# Nanobody replacements at a surface of holo-[acyl-carrier-protein] synthase

The surface covered by this nanobody, on holo-[acyl-carrier-protein] synthase from Geotalea daltonii, consists of β-strands and their neighboring helices and loops, with hydrophobic side chains lying among charged ones.

Target sequence: MIYGTGVDIVDISRFQRFVSENNTSLLQRVFTPRELEYCSGKKHSAQHFALRFAAKEAFLKALGTGLRGGVSWQHMEIVNDRLGKPEMLLTGKAGELFAEAGLQKIFLSLSHDGNMAVAMLVLEK

Starting nanobody: QLQLVESGGGLVQAGGSMRLSCAASRNVDFKYMGWHRQAPGKQRELVAKIIDDGINYADSVKGRFTISRDNTKNTVYLQMNSLKVEDTAVYYCAAFSSRYSTYYWGQGTQVTVSS

All structures and outcomes here are computed predictions, and none has been measured in a laboratory. Numbering is sequential along each chain rather than following an antibody scheme. Each variant is made from the running best and compared with it, beginning with the starting design, which the model cannot place confidently on the target.

## S98N

Binder Ser98, in the CDR3 loop, has no reliably assigned contacts and becomes asparagine. The variant is disfavored by the calculation and dropped. Its placement is also uncertain, so contacts cannot explain the difference.

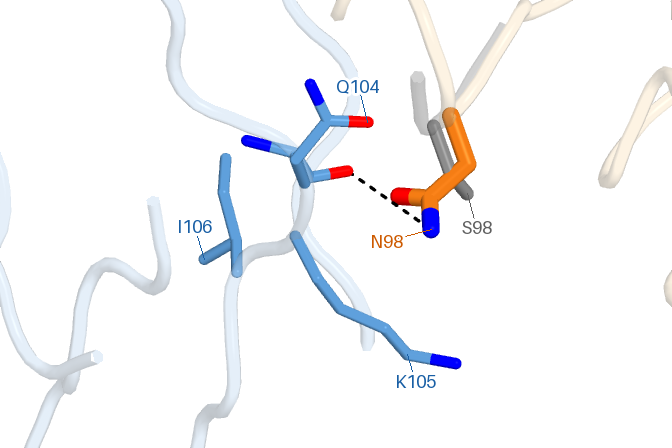
S98N overlaid near target Gln104, Lys105 and Ile106, with the old side chain gray, the new one orange and target residues blue. Throughout, dashed lines are the polar contacts of just the one model drawn; only those that persist from model to model count as bonds in the text.

## S98R

The same serine, with no established partner, becomes the long, positively charged arginine. Predicted binding is reduced, and serine stays. The model again offers no dependable interface to interpret.

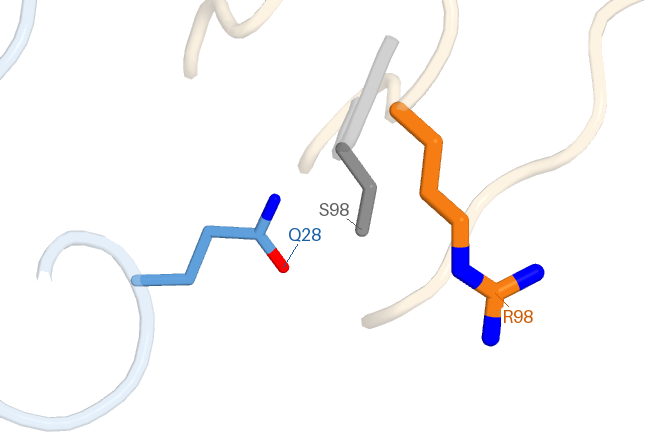
S98R in overlay, with target Gln28.

## S101N

Binder Ser101, another CDR3 residue without assignable contacts, becomes asparagine. This variant is a far better predicted binder and becomes the running best. The nanobody now adopts a defined position, with Asn101 hydrogen bonding to the backbone of target Ile106. The longer amide side chain probably reaches a strand backbone that serine cannot.

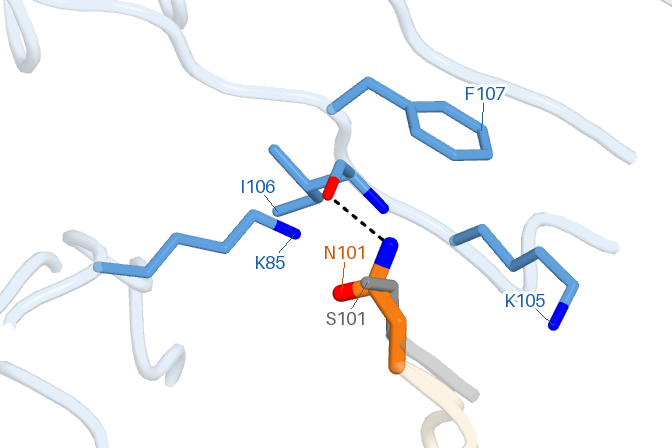
S101N beside target Lys85, Lys105, Ile106 and Phe107.

## N101T

Threonine replaces binder Asn101, the partner of the target Ile106 backbone. Predicted binding is greatly reduced, so asparagine is kept. The defined placement disappears, suggesting that threonine's hydroxyl, like serine's, lacks the necessary reach.

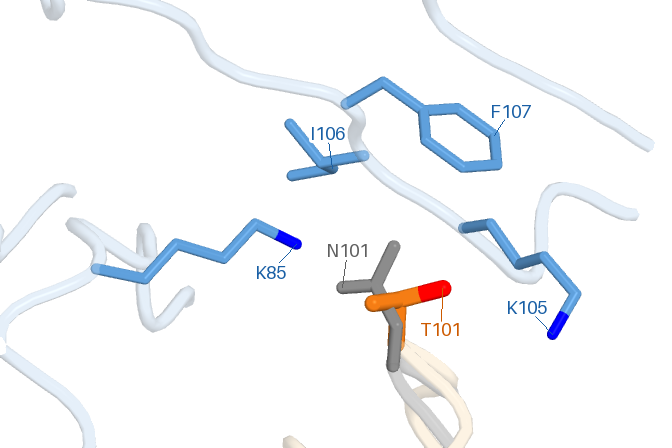
N101T overlaid near target Lys85, Lys105, Ile106 and Phe107.

## K31R and F96Y

Binder Lys31 in CDR1 becomes arginine, and Phe96 in CDR3 becomes tyrosine. The lysine touches target Val79, bonds to the Asn80 backbone and lies near the like-charged Arg34, while the phenylalanine rests against target Glu87 and Leu89. The pair is disfavored by the calculation and discarded.

The old contacts persist, and target Glu87 gains a salt bridge from the arginine and a hydrogen bond from the tyrosine. These additions do not explain the decline, and neither replacement can be blamed individually.

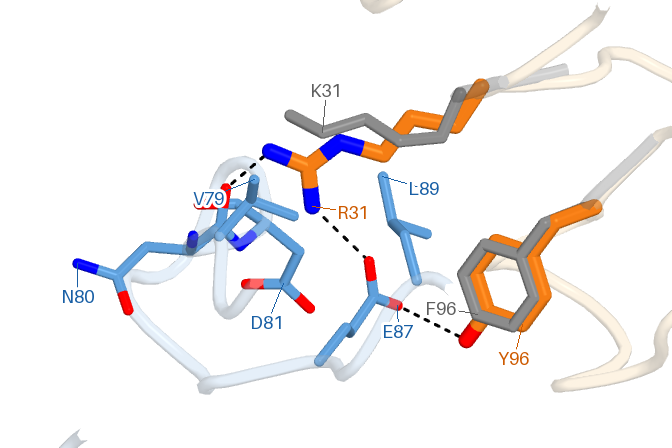
K31R and F96Y with target Val79, Asn80, Glu87 and Leu89.

## Y103W

Binder Tyr103 in CDR3 becomes tryptophan. The tyrosine lies against target Leu89 and Phe98, hydrogen bonds to the Met88 backbone and pairs main chain to main chain with Gln104. By the model, the variant is much less likely to bind, and it is set aside. No reliable placement remains, perhaps because this version of the interface cannot accommodate a larger ring lacking the hydroxyl.

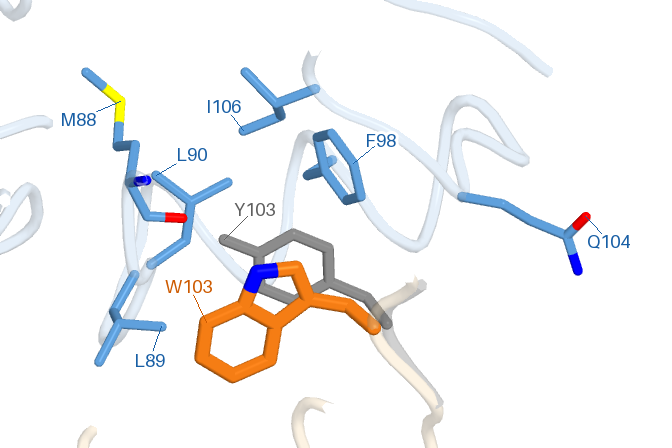
Y103W overlaid among target Met88, Leu89, Leu90, Phe98 and Gln104.

## S98N alongside Asn101

Binder Ser98, which now hydrogen bonds to target Glu87, again becomes asparagine. The calculation strongly disfavors the change, and serine remains. The complex turns uncertain. Given the earlier asparagine and arginine results, a small side chain seems to fit best here.

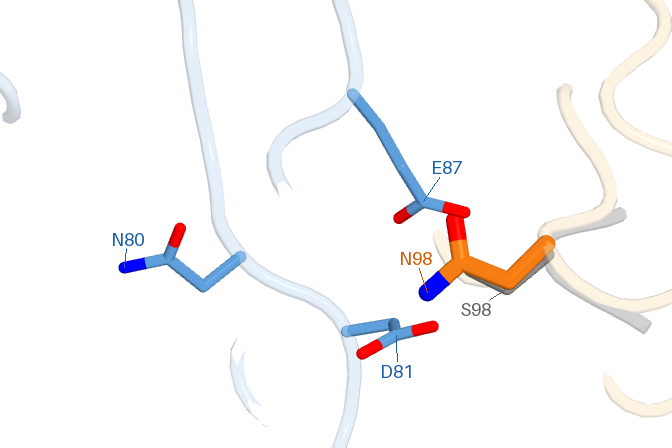
S98N overlaid near target Asn80, Asp81 and Glu87.

## F96M

Methionine replaces binder Phe96, whose ring contacts target Glu87 and Leu89. The result is a far poorer predicted binder and is not retained. The model loses confidence in the arrangement, possibly because a flexible chain cannot reproduce the flat, rigid face that the ring presents to the strand.

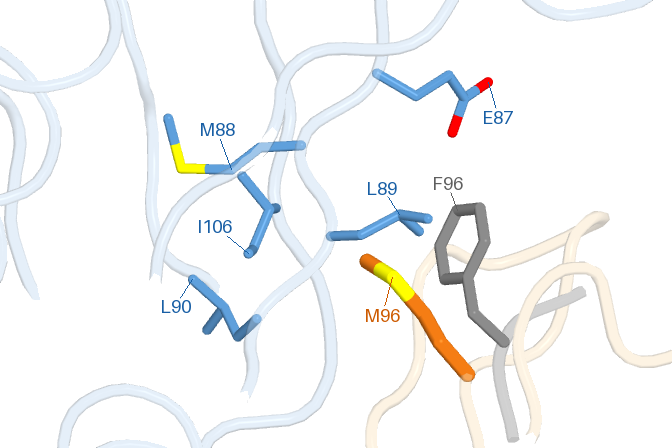
F96M with target Glu87, Met88, Leu89, Leu90 and Ile106.

## N101D

Binder Asn101, bonded to the target Ile106 backbone, becomes the similarly shaped aspartate. Predicted binding is sharply reduced, and asparagine stays. The variant cannot be positioned reliably. Aspartate adds a charge and cannot donate a hydrogen bond, so together with serine and threonine it suggests a need for a neutral donor of sufficient length.

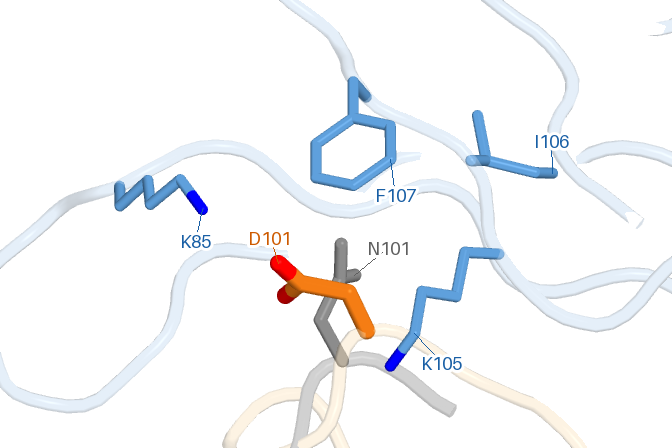
N101D overlaid near target Lys85, Lys105, Ile106 and Phe107.

## K31Y and Y100E

Tyrosine replaces binder Lys31, which contacts target Val79 and Asn80, and glutamate replaces CDR3 Tyr100, whose backbone bonds to target Lys105. The variant is strongly disfavored by the calculation and dropped. It yields no trustworthy interface. Losing the lysine's hydrogen bond or introducing an acid could be responsible, but the effects cannot be separated.

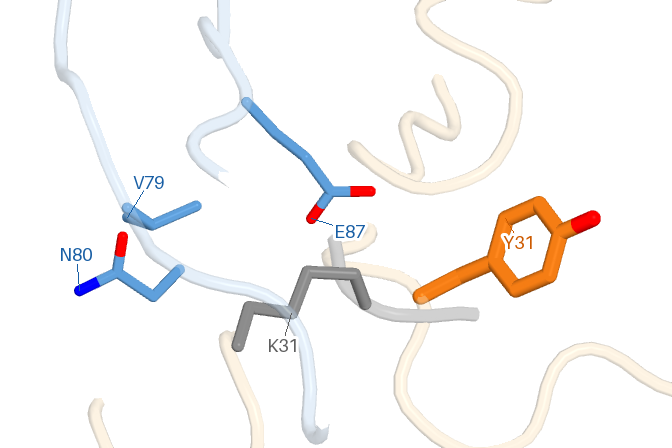
K31Y overlaid near target Val79, Asn80 and Glu87.

## T102Y

Binder Thr102 in CDR3, which hydrogen bonds to target Lys105, becomes tyrosine. This is a poorer predicted binder, so threonine is kept. The tyrosine lies along target Gln104 and Lys105 and bonds to Gln104, but Lys105 loses its hydrogen bonds to binder position 102 and the Tyr100 backbone. Those polar links may matter more than the added contact surface.

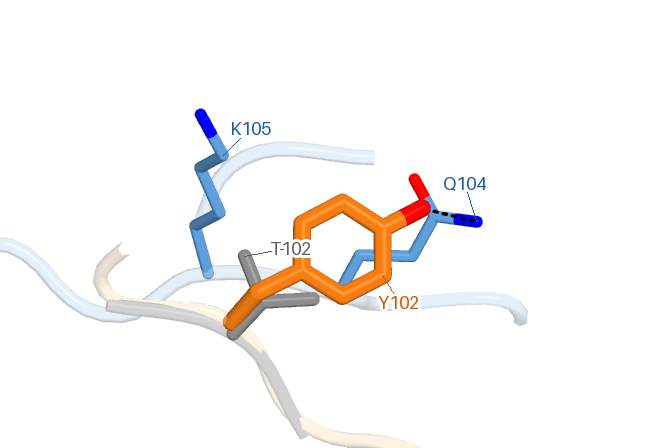
T102Y beside target Gln104 and Lys105.

## I51V

Binder Ile51 in CDR2, which sits against target Arg34 and Leu89, is shortened to valine. Predicted binding is improved, making this the running best. Valine keeps both partners, and binder Asn56 gains a hydrogen bond to target Arg34. The smaller side chain may let CDR2 settle more comfortably around the arginine.

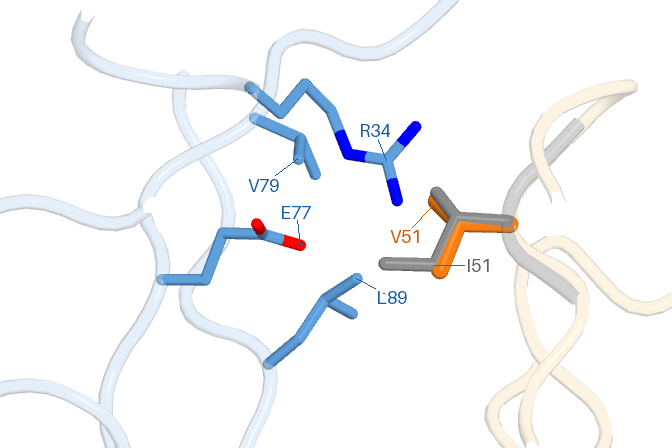
I51V with target Arg34, Glu77, Val79 and Leu89.

## G54D

Binder Gly54 in CDR2, which only grazes target Arg34, becomes aspartate. The variant is more likely to bind, by the model, and is carried forward. Asp54 lies against the arginine and forms a salt bridge with it, while binder Asp29 gains a salt bridge to target Arg82. Charge complementarity at Arg34 is the likely benefit.

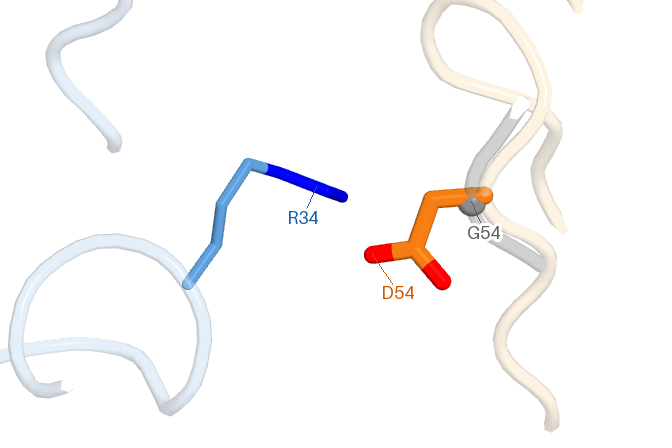
G54D beside target Arg34.

## Y32F and Y103W

Binder Tyr32 in CDR1, which touches target Leu89, becomes phenylalanine, and binder Tyr103 becomes tryptophan. At this stage Tyr103 bonds to the backbone of target Met88, Leu89 and Leu90, contacts Leu89, Leu90 and Phe98, and pairs with the Gln104 main chain. The calculation favors the combination, which becomes the running best.

Phe32 touches target Thr91 as well as Leu89. Trp103 gives up the hydroxyl's bonds but keeps the hydrophobic contacts and main-chain pairing, and both it and binder Thr102 now rest against target Gln104. Elsewhere, binder Asp29, Lys49 and Asn56 lose their polar links to target Arg82, Glu77 and Arg34, respectively.

A better hydrophobic fit may outweigh these losses. Because Y103W alone is strongly disfavored in the earlier background, its effect appears to depend on context, whether that comes from Phe32, the intervening CDR2 replacements or both.

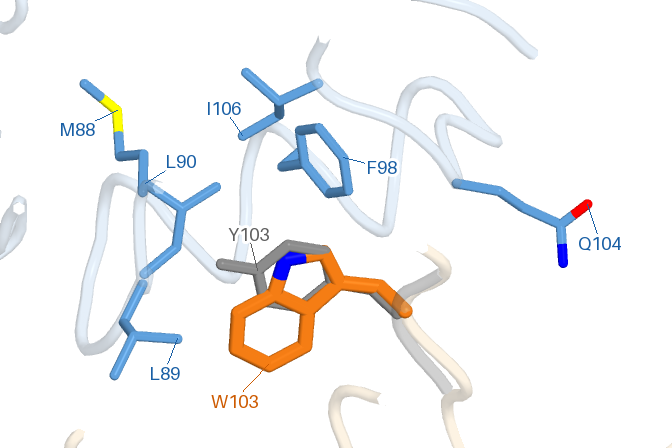
Y103W among target Met88, Leu89, Leu90, Phe98 and Gln104.

## T102W

Tryptophan replaces binder Thr102, which touches target Gln104 and bonds to Lys105. Predicted binding is reduced, and threonine stays. The ring contacts both target residues, but the hydrogen bonds to Lys105 vanish as they do with tyrosine, and binder Trp103 no longer rests against target Gln104. Bulky rings here probably displace neighboring parts of CDR3.

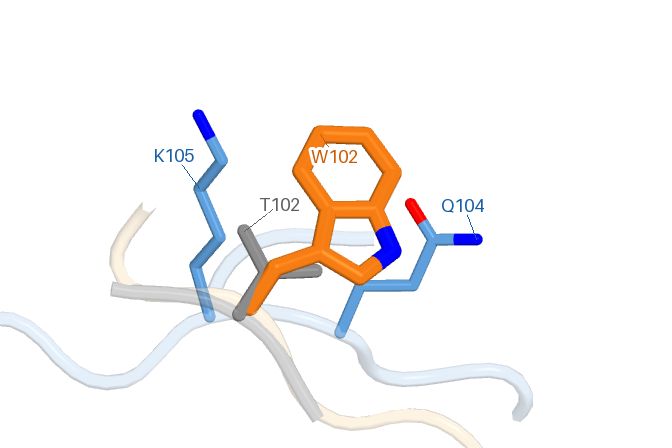
T102W beside target Gln104 and Lys105.

## V51E and F96L

Binder Val51, against target Arg34 and Leu89, becomes glutamate, and binder Phe96, against target Glu87 and Leu89, becomes leucine. The model finds this variant far less likely to bind, and it is discarded. Its placement is unresolved. A charge beside hydrophobic Leu89 and loss of the aromatic ring are both plausible causes, though neither is isolated.

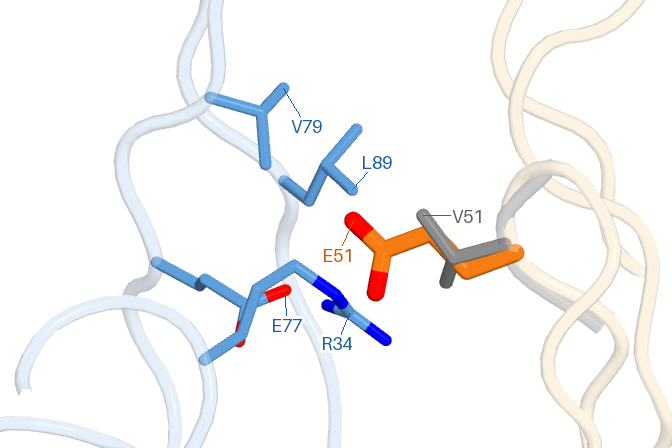
V51E overlaid near target Arg34, Glu77, Val79 and Leu89.

## The design with Y32F, I51V, G54D, S101N and Y103W

The overall best carries these five replacements. It is a far better predicted binder than the starting design and has a confidently modelled interface.

Final sequence: QLQLVESGGGLVQAGGSMRLSCAASRNVDFKFMGWHRQAPGKQRELVAKIVDDDINYADSVKGRFTISRDNTKNTVYLQMNSLKVEDTAVYYCAAFSSRYNTWYWGQGTQVTVSS

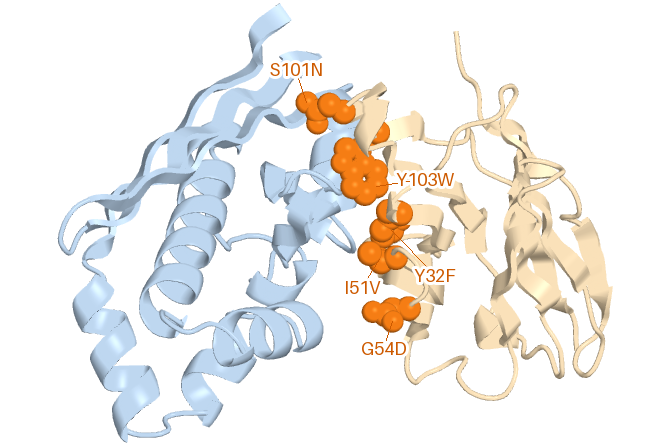
The final complex, with the target pale blue, the binder pale orange and side chains that differ from the start as orange spheres.

## What this target wants from a binder

The predictions favor a CDR3 that engages the target's strands through closely fitted hydrogen bonds. Binder Asn101 supplies a neutral amide to the target Ile106 backbone, and the small hydroxyl side chains of binder Ser98 and Thr102 meet target Glu87 and Lys105.

They also favor hydrophobic cover around target Leu89, provided by binder Phe96, a compact Val51, and Phe32 together with Trp103. Nearby, an acidic binder residue 54 complements target Arg34, and binder Lys31 reaches the target Asn80 backbone. Nanobody framework residues, including His36, Gln38, Leu46 and Trp105, extend the interface across the target's Thr91 to Ala99 segment, although their preferences are untested.

The calculations argue against serine, threonine or aspartate at binder position 101, larger side chains at 98, bulky rings at 102 and loss of the ring at 96. Extra polar contacts do not guarantee better predicted binding, and a replacement disfavored alone can still belong to a favored combination.